Engineer: The target is the SpoOB alpha-helical domain-containing protein from a Syntrophomonadaceae bacterium: MNGQKTVDLLREIRHDFGNHLQVIMGYLDLGNPQQARKYIIKLIEEMAAERLIFESTDADTALYLYQQLLLSRELGVILRYDEIKIKSPDLLQLKNEPWHSLQQVLAAWKAENSDAEPMVYLEIYEKDDGIDLLYSCEGMEPGSLIVEVRK

The starting design is a 92-residue minibinder: GPRVKSVEAEKIEYDGEPAVLFFIVIEDENGEEKFFRVQVYEDIISFFIPNKEFYEVIRDAVREVLEEVDWEETSEEELAELLFEQIRERLQ

A model of the two together, with the target as the first chain:
Amino acid sequence: MNGQKTVDLLREIRHDFGNHLQVIMGYLDLGNPQQARKYIIKLIEEMAAERLIFESTDADTALYLYQQLLLSRELGVILRYDEIKIKSPDLLQLKNEPWHSLQQVLAAWKAENSDAEPMVYLEIYEKDDGIDLLYSCEGMEPGSLIVEVRK
Amino acid sequence: GPRVKSVEAEKIEYDGEPAVLFFIVIEDENGEEKFFRVQVYEDIISFFIPNKEFYEVIRDAVREVLEEVDWEETSEEELAELLFEQIRERLQ
Repeated sequence: MNGQKTVDLLREIRHDFGNHLQVIMGYLDLGNPQQARKYIIKLIEEMAAERLIFESTDADTALYLYQQLLLSRELGVILRYDEIKIKSPDLLQLKNEPWHSLQQVLAAWKAENSDAEPMVYLEIYEKDDGIDLLYSCEGMEPGSLIVEVRK
Repeated sequence: GPRVKSVEAEKIEYDGEPAVLFFIVIEDENGEEKFFRVQVYEDIISFFIPNKEFYEVIRDAVREVLEEVDWEETSEEELAELLFEQIRERLQ
């Protein structure tokens, strides 16, 4: 099971990487190196944001949180984990979080005169009785969301 | 000092399940109104806050109301009244 799930993730990563290369090549072919550069910088920032998952969690937690990161892209959200302080993904997996509460962030986000995707920062903390998810996102009203996930 | 100005409650359906929204207005010590929204959905409580100043007050008040009554069997008006009183007591 973990082996197949790992291969599926690797396939998705390889596919996304190939797509990114095609976008960069497209900008270069159109004579637009400034857009190619901006796209590369965005990818570098995305990779930096992913580092916390792999440096501060165990394998099961890292796998789950990375899958949630990929799901957030399907919602049109750029998710950044700023803190991950949990011992197990089990409660989050049971409640399918952060996926559900990200939809609350999107509903509260105002994209006035902008095509930009919301950049959402998430801190995850273990508590005696569950897990707290602390969201912040420029353009969300009110400016913060705290989600208490309990059993 | 700060005071709770209003609490309203609205029962809704979220992702096919029952939920309740609380809309809370607190006036801070400077006379500024702060607007909070709380959603209760299954075992998840979501707090939309402008800052953390009153978060613990609202959190503790919501938890007390949820311990005292079954919110699904309690009217919106009664839920709002209970939460208003819990917040008011905690701000004194």

How does it sit?

Analyst: All structures and binding outcomes here are computed, not measured. The binder's fourth strand pairs with a target strand, with Ile45, Phe47 and Ile49 making backbone hydrogen bonds to target Glu148, Ile146 and Ser144. Between them, binder Ser46 hydrogen-bonds to target Gln104, and Phe48 rests against target Ala108, Pro142 and Leu145. Binder Asp43 forms a salt bridge with target Lys95, while Tyr55, Arg59 and Arg63 of the binder's first helix converge on target Glu148.

Engineer: If p.Ser46Leu, p.Phe48Leu and p.Tyr55His were the only differences, would binding remain the same?

Analyst: No, it is predicted to fall sharply, with no reliable placement. Leucine cannot make serine's hydrogen bond to target Gln104, and the other changes shrink aromatic side chains touching target Leu145 and Ile146. Any could be responsible.

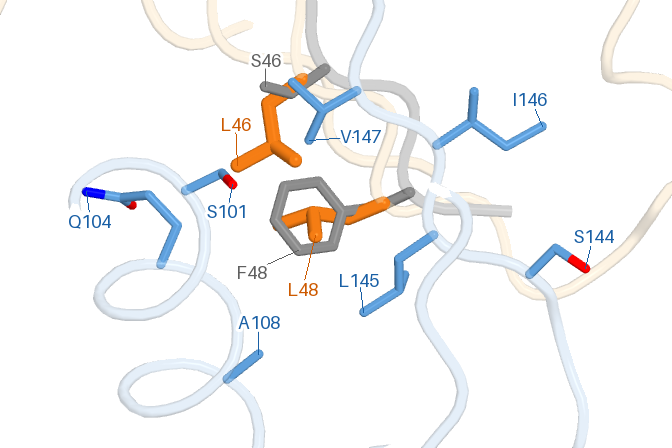
Binder p.Phe48Leu and p.Ser46Leu, old side chains gray and new orange, with target residues including Gln104 and Leu145 in blue. Dashes in these pictures mark polar contacts in a single prediction; the text follows the consensus of the predictions, so the two can differ.

Engineer: Is binding enhanced by p.Phe47Met?

Analyst: No, predicted binding is diminished. Methionine keeps the backbone bond to target Ile146 but loses the ring's packing against Ile146 and Glu148, suggesting that this packing reinforces the paired strands.

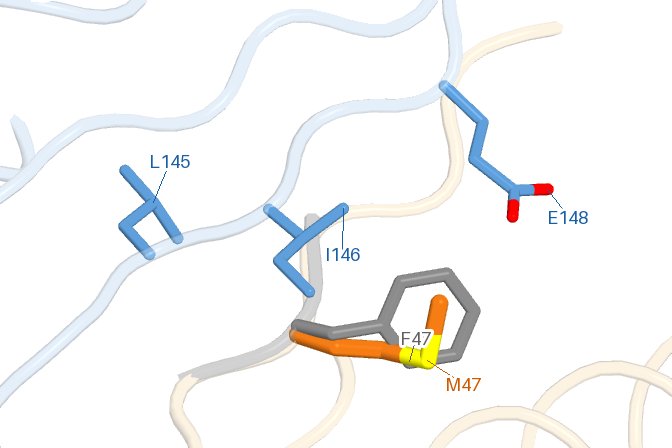
Binder p.Phe47Met beside target Leu145, Ile146 and Glu148.

Engineer: Does p.Ile58Leu retain, exceed or fall short of the running best's binding?

Analyst: It falls short in the prediction, and its placement is uncertain. This first-helix residue has no steady target contact to lose, so contacts don't explain the result.

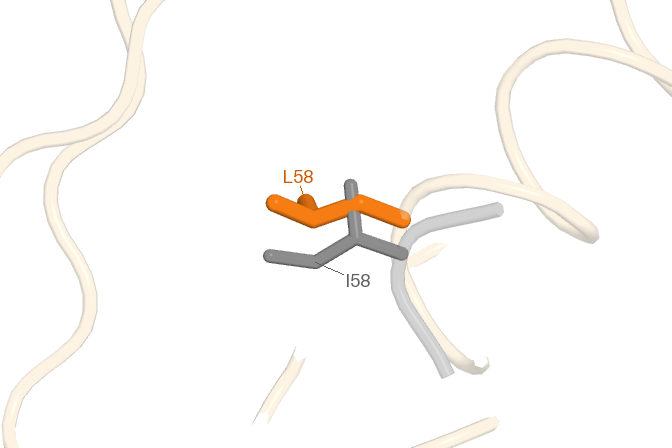
Binder p.Ile58Leu, with no target residue close enough to draw.

Engineer: Would p.Ser46Ala outcompete the running best?

Analyst: No, it is expected to lose heavily, with no dependable pose. Only the hydroxyl that bonds to target Gln104 is removed, so a polar contact here probably matters.

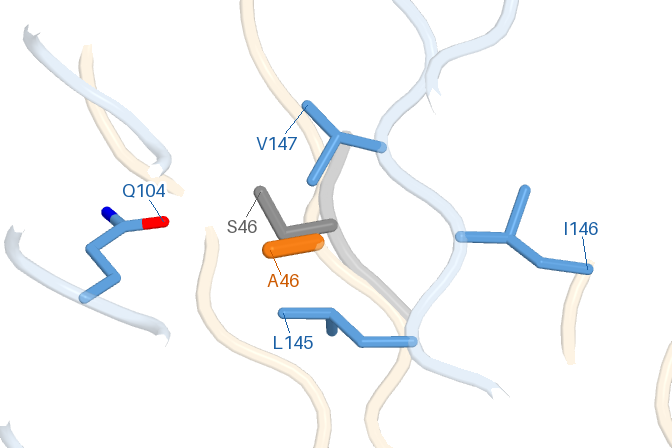
Binder p.Ser46Ala near target Gln104, Leu145 and Val147.

Engineer: With p.Phe35Ile, p.Glu42Ile and p.Asp43Ser, is binding tightened or loosened?

Analyst: Greatly loosened, as modelled, and the docking is unresolved. Binder Phe35 only grazes target Pro142, and Glu42 has no steady partner. Removing the loop charge that pairs with target Lys95 is a plausible cause, though not isolated.

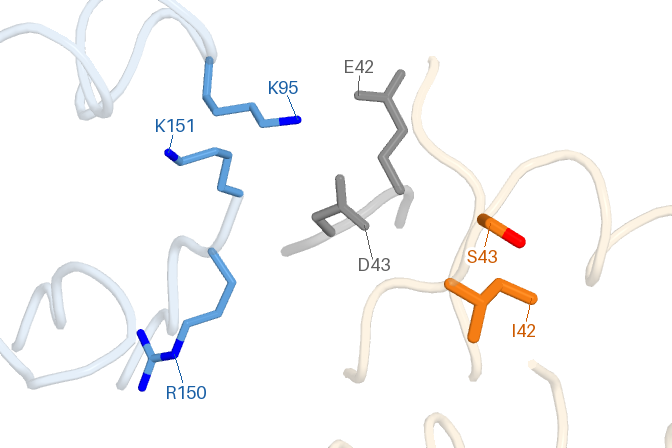
Binder p.Asp43Ser and p.Glu42Ile, overlaid on the earlier pose, near target Lys95, Arg150 and Lys151.

Engineer: Imagine a version differing only by p.Arg37Gln, p.Asp43Glu and p.Ser46Thr. How would its affinity compare?

Analyst: Predicted affinity is much lower, without a settled pose. Glutamate keeps the charge and threonine the hydroxyl, but their shapes may suit target Lys95 and Gln104 less well. Losing binder Arg37 could also contribute.

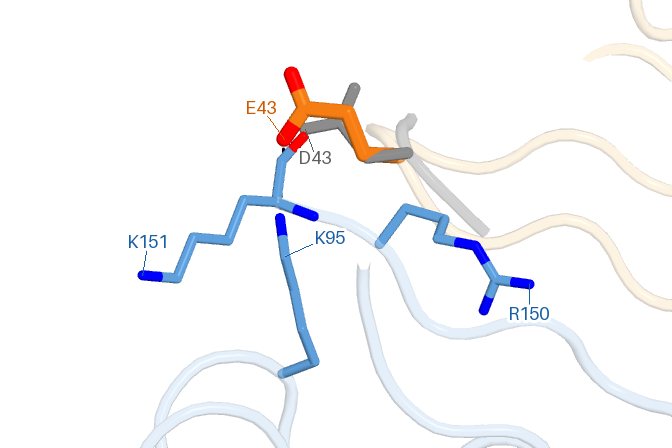
Binder p.Asp43Glu beside target Lys95, Arg150 and Lys151.

Engineer: With p.Phe47Glu, p.Phe48Met and p.Tyr55Arg, would binding stay the same?

Analyst: No, it is predicted to drop steeply, with no clear placement. Three interface rings disappear together, and two give way to charges, which probably suit nonpolar target Ile146 poorly.

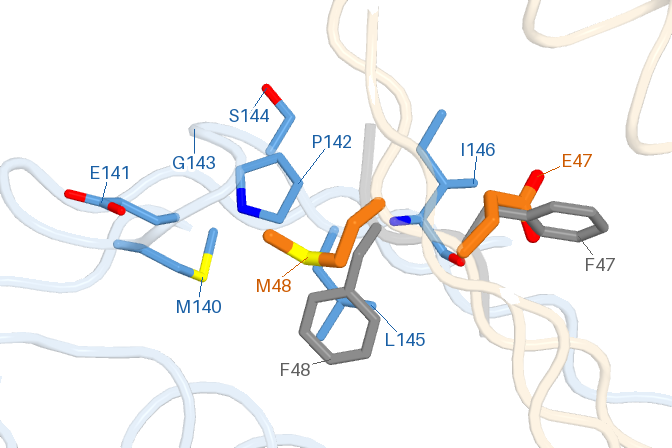
Binder p.Phe48Met and p.Phe47Glu, overlaid on the earlier pose, near target Pro142, Leu145 and Ile146.

Engineer: Does p.Arg37Lys enhance binding?

Analyst: No, computed binding is diminished. The third-strand arginine brushes target Ala108 and Glu141, whereas lysine holds no steady contact, and binder Ile49 loses its packing against target Ser144. Positive charge alone seems insufficient.

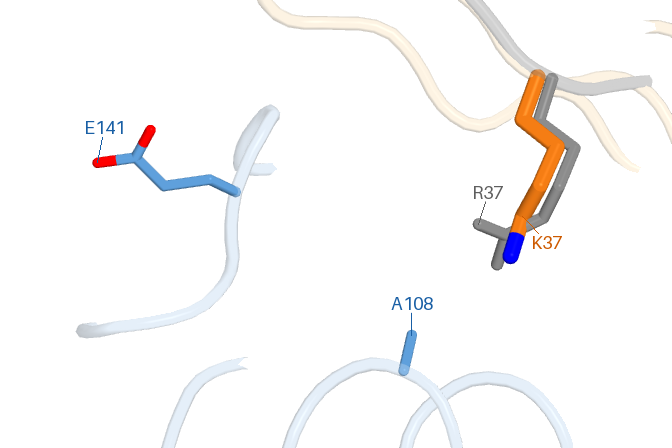
Binder p.Arg37Lys near target Ala108 and Glu141.

Engineer: Does the variant with p.Glu42Leu, p.Lys52Asn and p.Arg63Gln match, exceed or fall short of the running best?

Analyst: It is predicted to fall far short, its position unresolved. Binder Arg63 sits near the like-charged target Arg150 but forms a salt bridge with Glu148. Losing that bridge may outweigh any relief from repulsion, though the other changes could contribute.

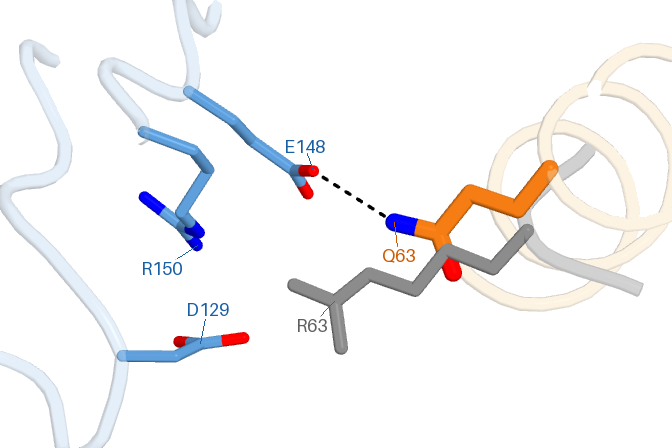
Binder p.Arg63Gln near target Asp129, Glu148 and Arg150.

Engineer: Would p.Lys52Phe outcompete the running best?

Analyst: No, it is expected to lose, and its docking is uncertain. This first-helix lysine only skims target Leu134, so contacts offer little explanation.

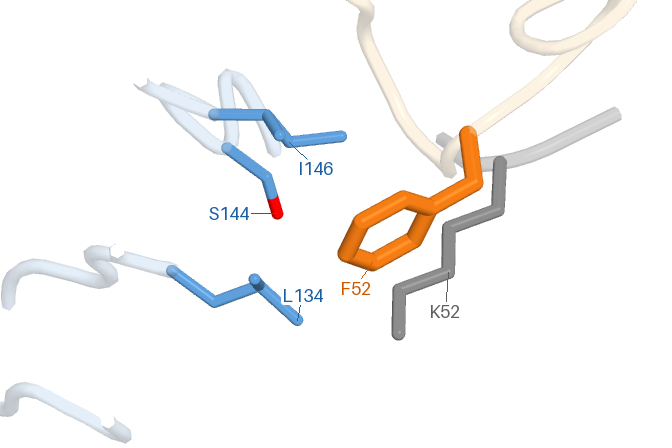
Binder p.Lys52Phe near target Leu134, Ser144 and Ile146.

Engineer: Does p.Gln39Pro tighten or loosen binding?

Analyst: It loosens modelled binding greatly, leaving no reliable pose. The glutamine hardly reaches target Gln104, but proline lacks a backbone amide hydrogen and may disrupt the binder's third strand.

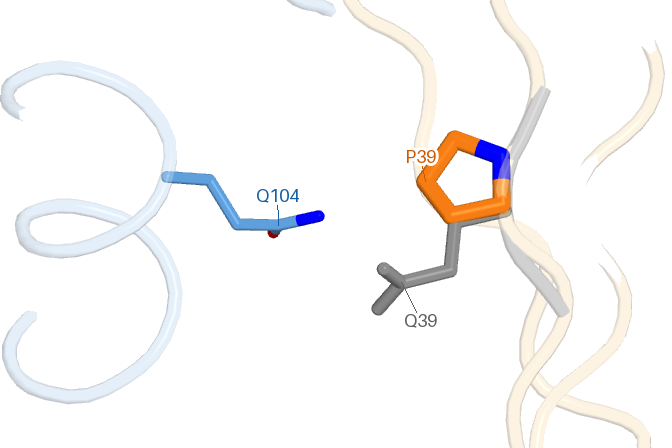
Binder p.Gln39Pro, overlaid on the earlier pose, near target Gln104.

Engineer: How would affinity compare with p.Phe48Trp, p.Tyr55Arg and p.Gln92Arg?

Analyst: It is predicted to be far lower, with placement in doubt. The binder's terminal Gln92 has no steady contact. Replacing Tyr55, which lies against target Ile146 and hydrogen-bonds to Glu148, may be costly, but the larger ring at 48 cannot be judged separately.

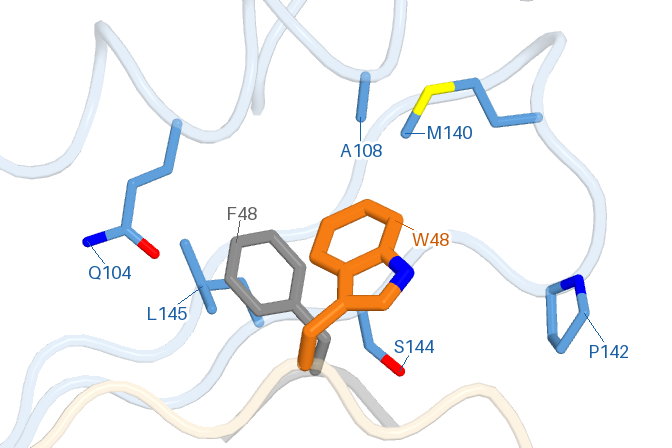
Binder p.Phe48Trp near target Gln104, Met140, Pro142 and Leu145.

Engineer: If p.Tyr14Met were the only difference, would binding remain the same?

Analyst: No, a large decrease is predicted, without a settled pose. This first-strand tyrosine only brushes target His100 and Gln104, which hardly explains the loss. Its ring might support the binder's fold.

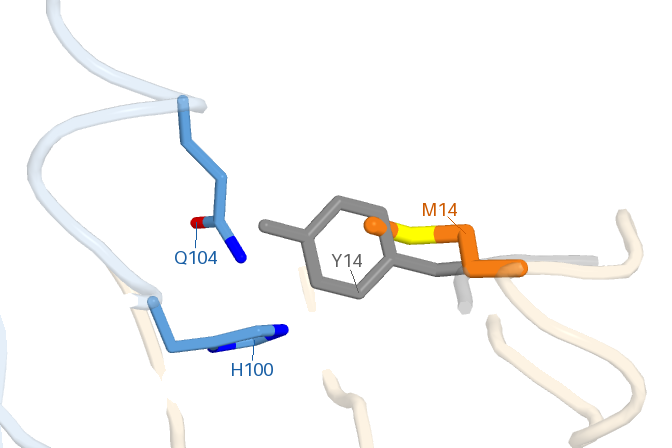
Binder p.Tyr14Met near target His100 and Gln104.

Engineer: Is binding enhanced by p.Ile44Thr?

Analyst: Yes, predicted binding is enhanced, and this variant becomes the running best. The fourth-strand isoleucine lightly touches target Glu97, Val147 and Glu148, and threonine keeps the last two. No new contact explains the gain, though a polar, strand-friendly residue may suit these charged surroundings.

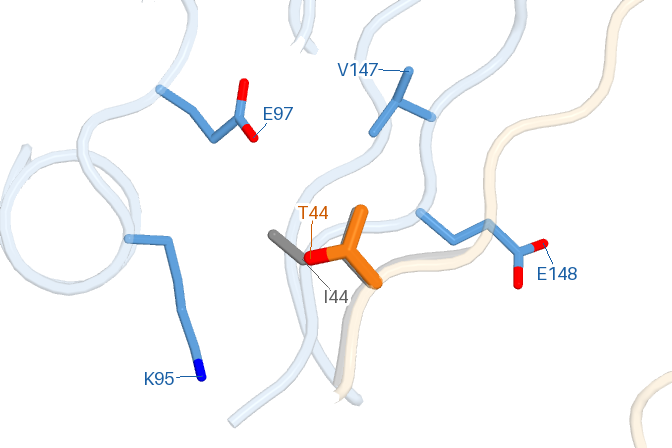
Binder p.Ile44Thr near target Lys95, Glu97, Val147 and Glu148.

Engineer: With Thr44 kept, does p.Asn51Tyr retain, exceed or fall short of that binding?

Analyst: It falls far short in the prediction, with no dependable placement, and is dropped. The loop asparagine has no steady target partner, so contacts leave this unexplained.

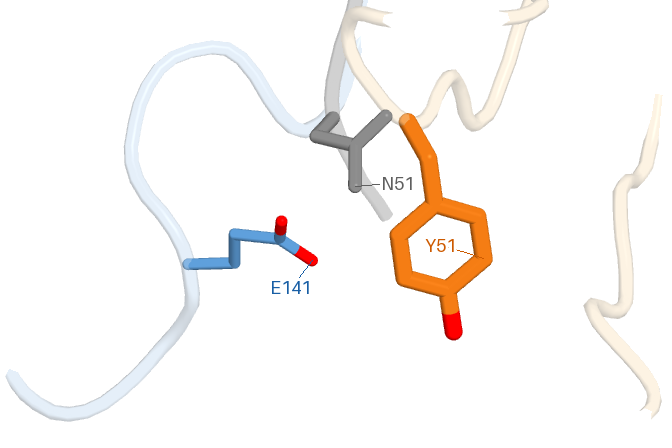
Binder p.Asn51Tyr near target Glu141.

Engineer: Would p.Ser46Arg, p.Phe48Trp and p.Ile49Ala together outcompete the running best?

Analyst: Yes, they are expected to, and all three carry forward. Arginine keeps the hydrogen bond to target Gln104, adds one to Ser101, forms a salt bridge with Glu97 and lies along Leu145 and Val147. Its long stem and charged tip seem suited to this mixed surface.

Tryptophan still contacts target Pro142 and Leu145, trading Ala108 for Gln104. Alanine gives up isoleucine's packing, but its backbone bonds to target Gly143 as well as Ser144. Elsewhere, binder Lys52 gains a salt bridge with target Glu123, binder Asp43 regains its starting backbone bond to target Arg150, and binder Tyr41 loses its packing against target His100. No single change can take the credit.

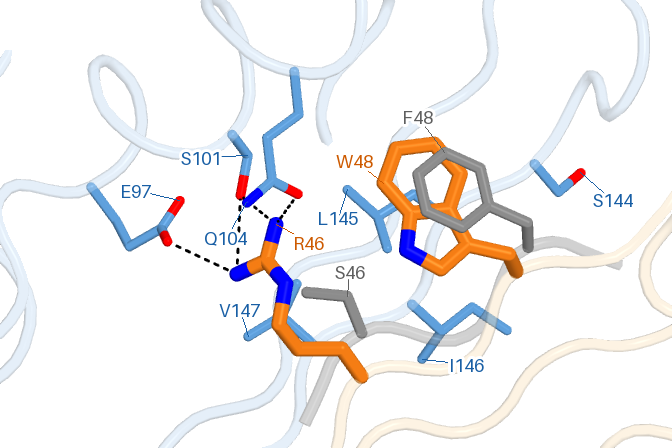
Binder p.Ser46Arg and p.Phe48Trp near target Glu97, Ser101, Gln104, Leu145 and Val147.

Engineer: With p.Leu21Glu, p.Asn51Tyr and p.Glu64Gln added, is binding tightened or loosened?

Analyst: Tightened, as modelled, and all three are kept. They sit in the second strand, a loop and the first helix, and none steadily contacts the target, though Asn51 grazes target Ser144 before the change. The effect may be indirect: binder Pro50 settles against target Pro142, and binder Ala49 swaps its bond to target Gly143 for another to Ser144. Since p.Asn51Tyr alone fares badly on the earlier design, its effect may depend on context.

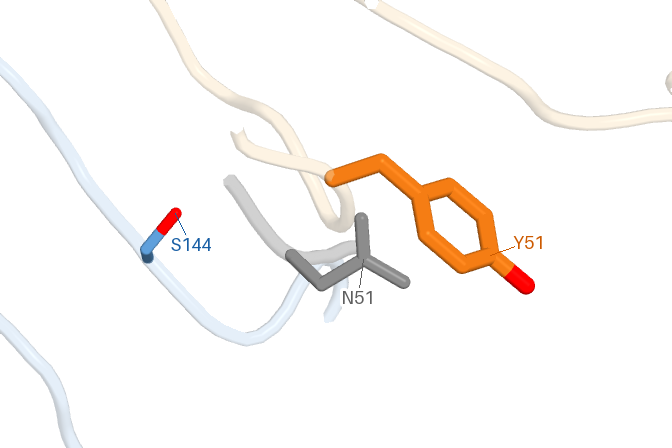
Binder p.Asn51Tyr near target Ser144.

Engineer: Which design is best overall?

Analyst: That last variant, which has a confidently modelled interface and is predicted to bind far better than the start. It carries p.Leu21Glu, p.Ile44Thr, p.Ser46Arg, p.Phe48Trp, p.Ile49Ala, p.Asn51Tyr and p.Glu64Gln.

Its sequence is: GPRVKSVEAEKIEYDGEPAVEFFIVIEDENGEEKFFRVQVYEDTIRFWAPYKEFYEVIRDAVRQVLEEVDWEETSEEELAELLFEQIRERLQ

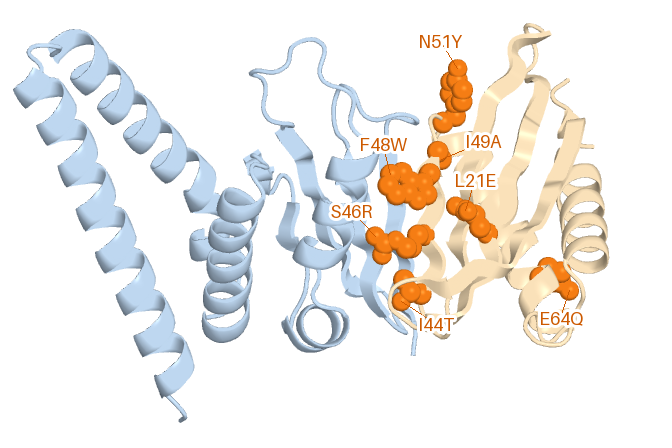
The final complex, target pale blue and binder pale orange, with side chains that differ from the start as orange spheres.

Engineer: What does this target want from a binder?

Analyst: The predictions favor a strand, binder positions 45 to 49, paired with target Ser144 through Glu148. Position 46 does best with a hydrogen-bonding side chain that reaches target Gln104, and arginine also reaches Glu97. Aromatic rings are favored at 47, against target Ile146, and at 48, against Pro142 and Leu145, while threonine is preferred to isoleucine at 44. Around that strand, the best design keeps Asp43 facing target Lys95, and Tyr55, Arg59 and Arg63 around target Glu148.

The predictions disfavor alanine at 46, methionine at 47 and proline at 39. Variants replacing binder Asp43, Tyr55 or Arg63 also fare badly, though always alongside other changes. Even binder positions with little or no target contact, such as 14, 37, 52 and 58, are not automatically free to vary.